Scientist: The target is the retrovirus-related Pol polyprotein from transposon TNT 1-94 of Triticinae, possibly just one domain of it.

Target sequence: MALRSKLDDIKKLDSSAITYFNKIKVLADTLTSIGRPLSDEEFASYVIKGLDAEYDNLAEAVHNAKPPLPPHELFSRLLFTEQRIEA

Starting nanobody, numbered sequentially along the chain: QVQLQESGGGLVQAGGSLRLSCAASGSTSGIAYVGWYRQAPGKEREQVAGIYSNGLLLYADSVKGRFTISRDNDTVYLQMNSLKPEDTAVYYCAAFPRNPSRGRRTRTYWGQGTQVTVSS

Predicted structure:
Amino acid sequence: MALRSKLDDIKKLDSSAITYFNKIKVLADTLTSIGRPLSDEEFASYVIKGLDAEYDNLAEAVHNAKPPLPPHELFSRLLFTEQRIEA
Amino acid sequence: QVQLQESGGGLVQAGGSLRLSCAASGSTSGIAYVGWYRQAPGKEREQVAGIYSNGLLLYADSVKGRFTISRDNDTVYLQMNSLKPEDTAVYYCAAFPRNPSRGRRTRTYWGQGTQVTVSS
Repeated sequence: MALRSKLDDIKKLDSSAITYFNKIKVLADTLTSIGRPLSDEEFASYVIKGLDAEYDNLAEAVHNAKPPLPPHELFSRLLFTEQRIEA
Repeated sequence: QVQLQESGGGLVQAGGSLRLSCAASGSTSGIAYVGWYRQAPGKEREQVAGIYSNGLLLYADSVKGRFTISRDNDTVYLQMNSLKPEDTAVYYCAAFPRNPSRGRRTRTYWGQGTQVTVSS
């Protein structure tokens, strides 16, 4: 499906966490509007998939989270991790 | 460059409502996201709600359906309905600047906080 293909293509690279998360959230909300919402686990997987190796510790924490992190908590952790990396 | 002034906190009974305001002044055109955060005694600060400059919204699951974030020019509001004692905390607003496409982090701006106390 074109929306999921777009989600697979989004990478953070040198963009800010705010910009990166917004791109993914817009597509996720579009999926919800057409009746195909992402679960929290699926949403988190797309967010983690576009991150580079500096974020491997975050990716591990997200994969181990039970229950899966909701989007707002994932966003906070992404912001916090970005700040630590850039320090 | 950006100053944030919070207001609207106070004491309210369970089931009541409050509206928090976060007024931004200074170089506000570069702000990409404004978030409301709260911290209760002995707990870590947590995000409650946020709004992107393009109007996209985020809410914590614990407040969905009860709290509404909105924006009018340079003021961001948090309408808090059906308040519970567990909503008692200091509430902070934070403004996150837009970064260039080459991603250098810029300063996050924080307000001073406003106390919300919900009595049972």

Colleague: Every structure and outcome here comes from computation rather than measurement.

Scientist: Can I order R105Y without worrying about losing binding?

Colleague: No, predicted binding drops. R105, in the binder's CDR3, rests against target E86, and with tyrosine the model cannot place the binder reliably. Losing a positive charge beside that acid is a plausible cause.

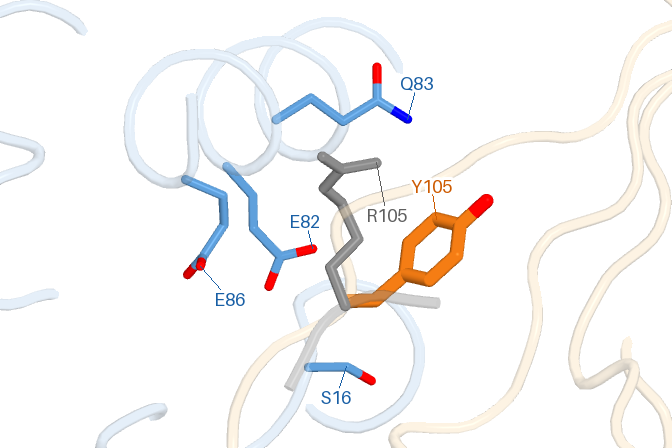
R105Y near target S16, E82, Q83 and E86, with the old side chain gray, the new one orange and target residues blue. These views use one predicted model apiece and draw its polar contacts as dashes; the discussion ignores those that don't recur across predictions.

Scientist: What does N99A do to affinity?

Colleague: Predicted affinity decreases. This CDR3 asparagine has no steady contact with the target, yet alanine leaves the docking uncertain. The contacts don't explain why.

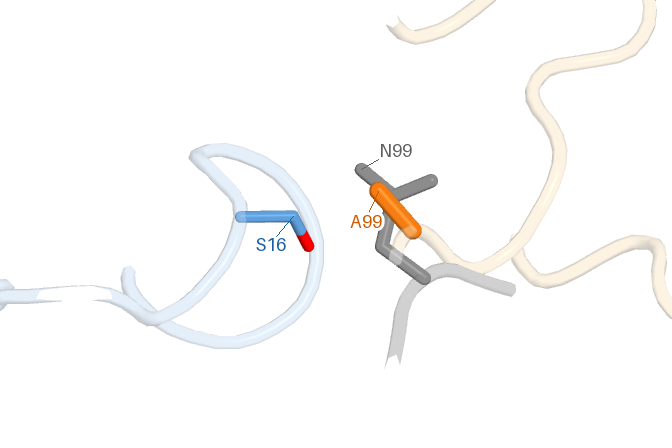
N99A beside target S16.

Scientist: Sum up the consequence of Y33I/R102I.

Colleague: Reduced binding, as modelled. Y33 in CDR1 lies against target I18 and F75, while R102 in CDR3 meets target D14. The variant gives up both a ring and a charge and finds no dependable placement, so either swap could be responsible.

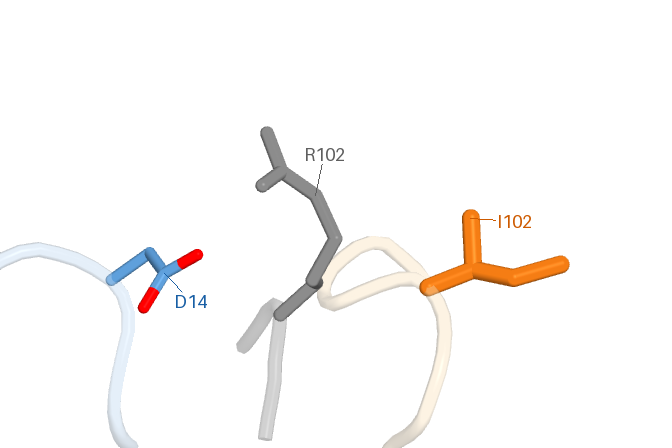
R102I near target D14, with the variant laid onto the earlier pose.

Scientist: Is R102F on its own a gain or a loss?

Colleague: A predicted loss, again without a trustworthy pose. Like isoleucine, phenylalanine has no charge to offer target D14, which suggests arginine suits this acidic spot better than a hydrophobic side chain.

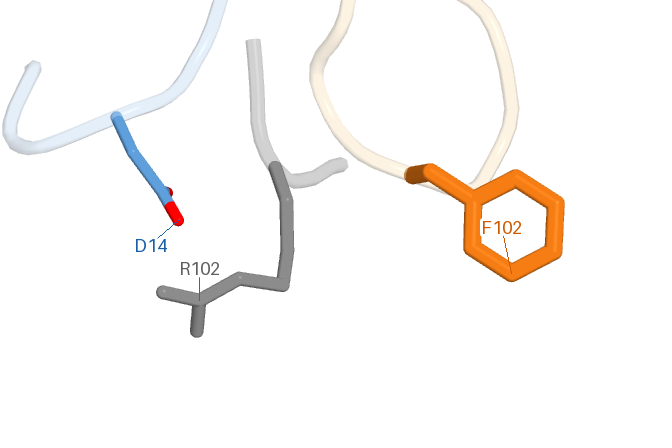
R102F near target D14, with the variant laid onto the earlier pose.

Scientist: Is A32I harmful or helpful?

Colleague: Harmful, the prediction says. A32 in CDR1 only grazes target I18, and isoleucine makes the docking unreliable. Its branch next to the backbone may fit this position poorly.

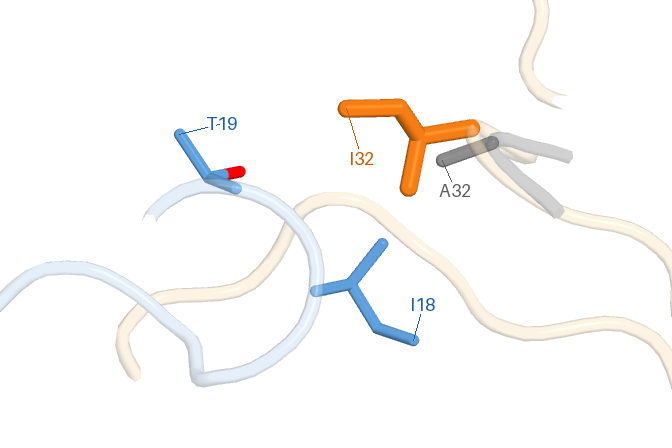
A32I beside target I18 and T19.

Scientist: Does L56A enhance affinity over the incumbent, our best design so far?

Colleague: No, expected affinity is diminished. L56 in CDR2 leans on target K25, whose long hydrocarbon stem makes a reasonable partner for a nonpolar residue. Alanine leaves the pose unsettled, perhaps because it is too small to cover that stem.

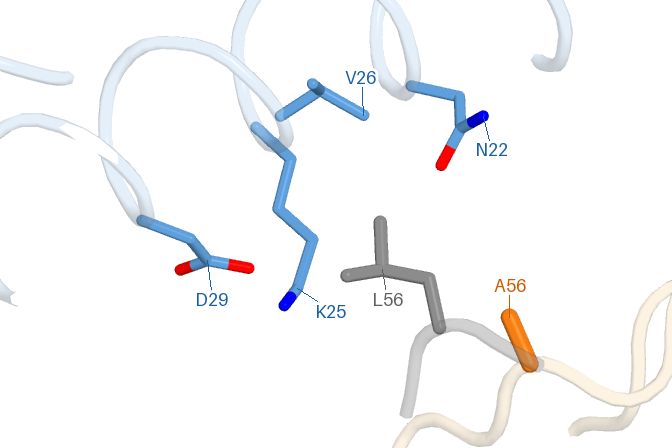
L56A with target N22, K25, V26 and D29.

Scientist: Could I safely order N54Y/L57Y?

Colleague: No, binding is predicted to fall. In CDR2, N54 hydrogen-bonds to target N22 and L57 brushes target K25. With both tyrosines, no convincing complex emerges. The bulky ring may disrupt the N22 bond, but this step can't separate the swaps.

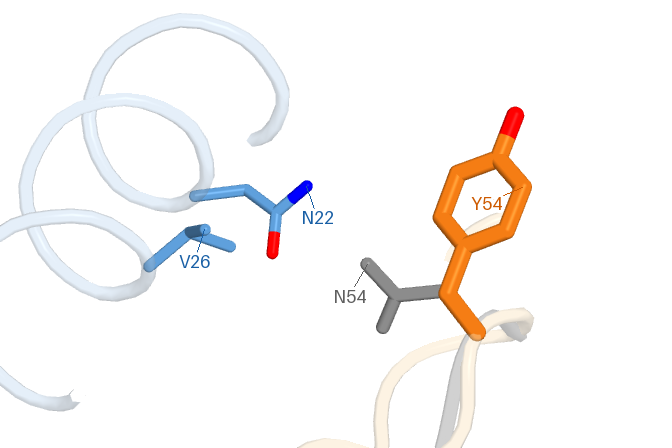
N54Y near target N22 and V26, with the variant laid onto the earlier pose.

Scientist: How does Y33L affect affinity?

Colleague: Computed affinity decreases, and the binder's placement becomes doubtful. Leucine is hydrophobic, but like isoleucine it lacks the broad, flat ring that Y33 lays against target I18 and F75. I infer that shape matters here. The starting design is still the incumbent.

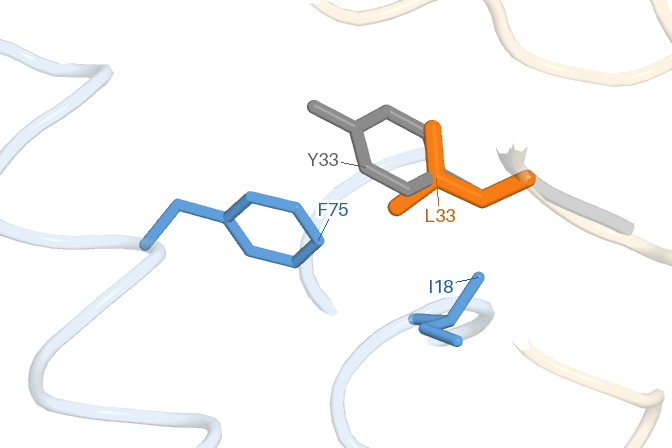
Y33L with target I18 and F75.

Scientist: What is the consequence of L56V?

Colleague: Enhanced predicted binding, making this the incumbent. Valine keeps leucine's contact with target K25. Meanwhile binder Y52 gains a hydrogen bond to the backbone of target I18, and the backbone of binder L57 gains one to K25. Valine may keep enough of the bulk that alanine lacks while letting CDR2 settle closer.

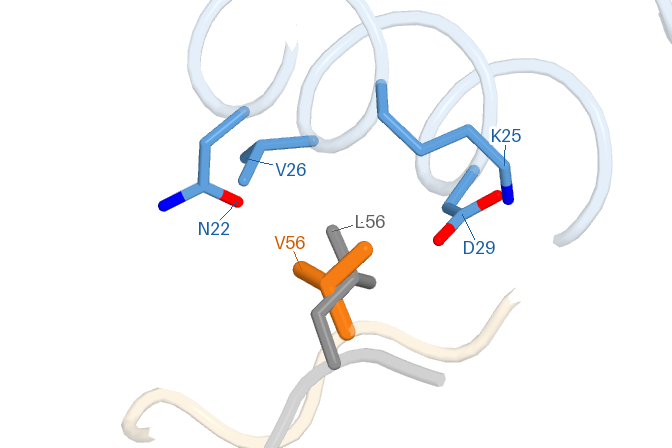
L56V with target N22, K25, V26 and D29.

Scientist: Would you call P97N a gain or a loss?

Colleague: A wash in the predictions. P97 in CDR3 has no regular partner on the target. Asparagine just reaches target I18, while binder N99 loses a contact it makes with target S16 in the incumbent. Those small changes may cancel, and proline stays.

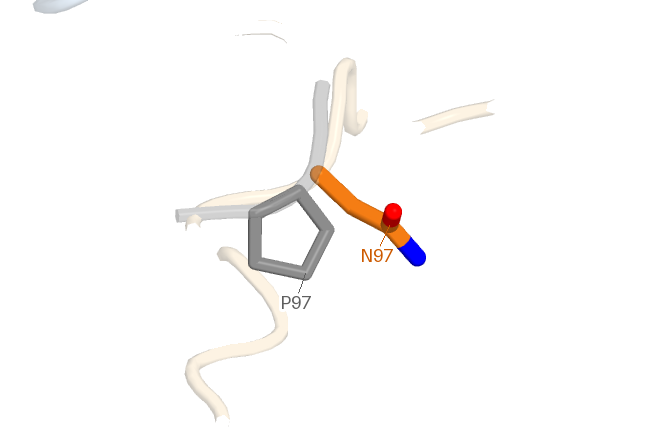
P97N, with no target residue close enough to be drawn.

Scientist: Does A32N hurt or help?

Colleague: It hurts badly, by the model's account. Alanine's light touch on target I18 gives way to a complex that can't be placed with confidence. A polar amide is probably a poor neighbour for that hydrophobic side chain.

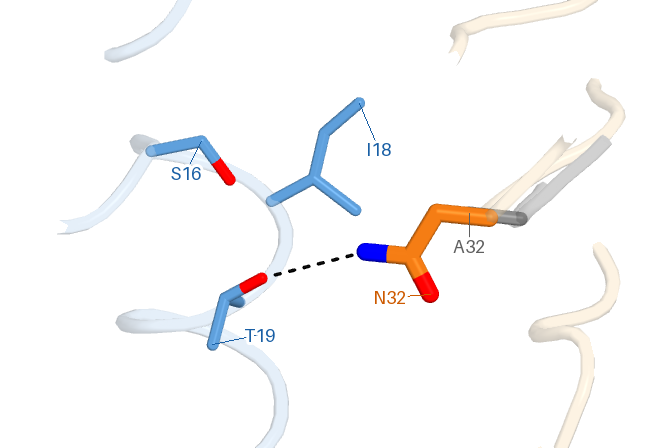
A32N with target S16, I18 and T19.

Scientist: Does G103I improve on the incumbent's affinity?

Colleague: No, predicted affinity is comparable. Neither glycine nor isoleucine at this CDR3 position holds a contact with the target, so the extra bulk seems to go unused. The incumbent still carries only L56V.

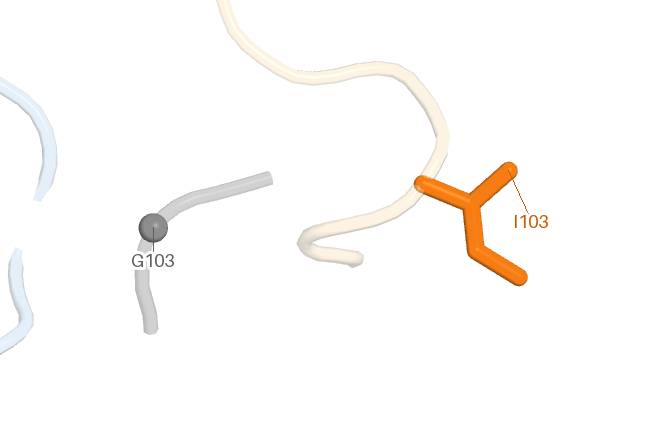
G103I, with the old binder laid onto the new pose and no target residue close enough to be drawn.

Scientist: Can I order A32L/G103P without risking binding?

Colleague: Yes, predicted binding improves greatly, and both swaps join the incumbent. The pose shifts. L32 sits properly against target I18, which alanine only skims, and P103 makes a backbone-to-backbone hydrogen bond with target S16 where glycine has no steady contact. Binder R104 gains a contact with target D14 and a salt bridge to target E54. Framework Q47 picks up target F75, while N99 lets go of S16.

Leucine is nonpolar, unlike asparagine, and branches farther from the backbone than isoleucine, which may let it fit. Proline may stiffen CDR3 in a useful shape. Since they arrive together, neither can take the credit alone.

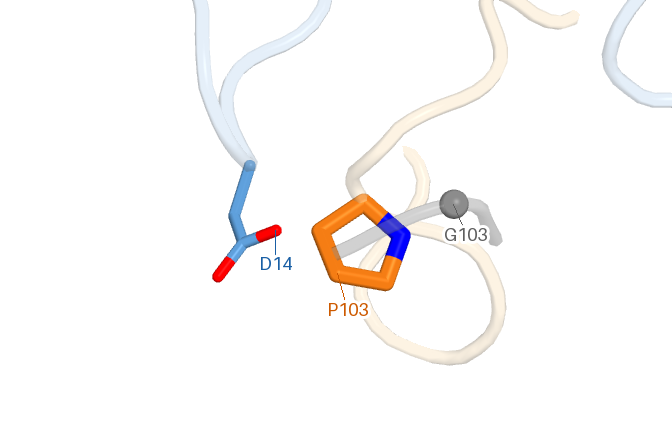
G103P near target D14, with the old binder laid onto the new pose.

Scientist: What effect does F96Y have on affinity?

Colleague: Modelled affinity increases, so the swap is kept. This CDR3 ring lies against target I18 and L79 both before and after, and binder R104 gains a hydrogen bond to the backbone of target L13. The added hydroxyl may nudge the loop, though it shows no bond of its own to the target.

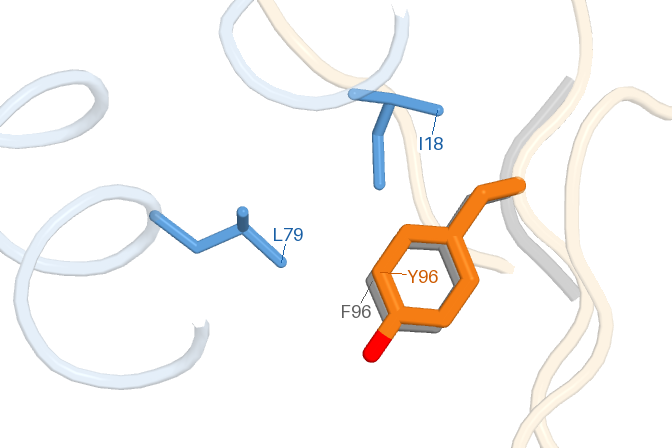
F96Y with target I18 and L79.

Scientist: And the consequence of N54Q?

Colleague: Sharply reduced binding is predicted. Asparagine's hydrogen bond to target N22 disappears, and glutamine finds no lasting partner. Binder Y52 loses its bond to target I18, and binder V56 and L58 both come off target K25, although L58 picks up target H72. Glutamine has the same amide on a longer stem, so reach seems critical, in keeping with the earlier tyrosine variant. N54 stays.

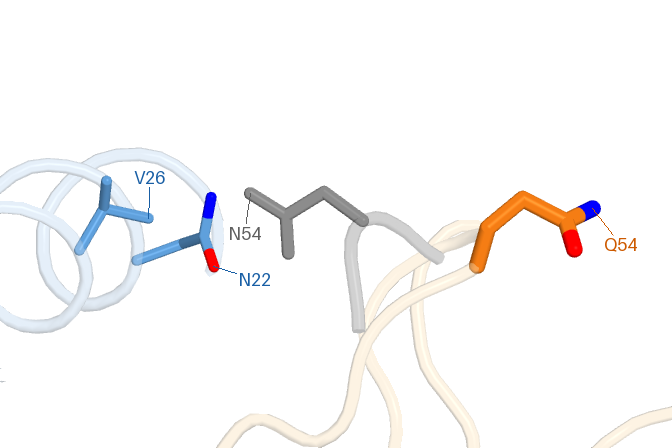
N54Q with target N22 and V26.

Scientist: Is Y52F a gain or a loss?

Colleague: A predicted gain, and it becomes the incumbent. In CDR2, Y52 touches target I18 and N22 and hydrogen-bonds to the I18 backbone. Phenylalanine gives up that bond but keeps the contacts and adds target F21 and F75. Without its hydroxyl, the ring can apparently nestle further into this hydrophobic patch.

Elsewhere, binder L58 gains target H72, and binder T108 hydrogen-bonds to target Q83. The Q47 contact with F75 goes, as do the bonds from P103 to S16 and from R104 to L13, so those appear dispensable.

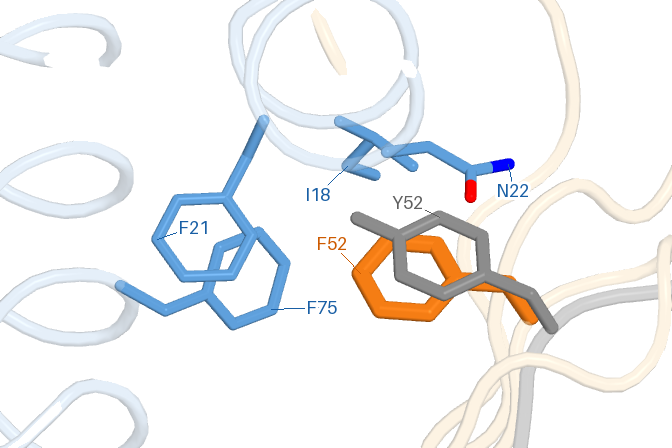
Y52F with target I18, F21, N22 and F75.

Scientist: Which design is best overall?

Colleague: The one carrying A32L/Y52F/L56V/F96Y/G103P. It is predicted to bind far better than the starting nanobody, with a confidently modelled interface.

Its sequence is: QVQLQESGGGLVQAGGSLRLSCAASGSTSGILYVGWYRQAPGKEREQVAGIFSNGVLLYADSVKGRFTISRDNDTVYLQMNSLKPEDTAVYYCAAYPRNPSRPRRTRTYWGQGTQVTVSS

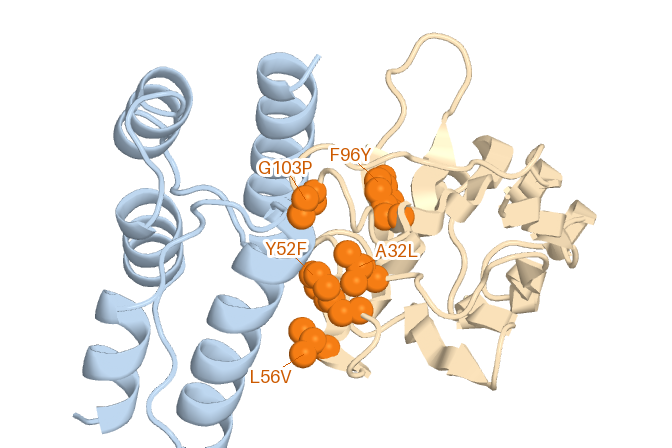
The whole final complex, with the target pale blue, the binder pale orange and side chains that differ from the start as orange spheres.

Scientist: What does this target want from a binder?

Colleague: The predictions favor nonpolar and aromatic cover for the helical patch formed by target I18, F21, F75 and L79. On the binder, that means rings at Y33, F52 and Y96, with leucines at 32 and 58. Beside them, they favor a short amide at binder 54 for target N22 and a compact valine at 56 against target K25.

At the edges, the backbones of binder L57 and Y59 hydrogen-bond to target K25 and H72 respectively, binder A60 also meets H72, and T108 bonds to target Q83. The target's acids appear to suit arginine: binder R104 touches D14 and forms salt bridges with E54 and E86. Proline at binder 103 is supported only together with L32.

The predictions argue against aliphatic replacements for binder Y33, isoleucine or asparagine at 32, a longer side chain at 54, and alanine at 56 or 99. They also disfavor trading R102 or R105 for uncharged bulk, although those swaps are tested only in the starting design and neither arginine holds a steady contact in the final one.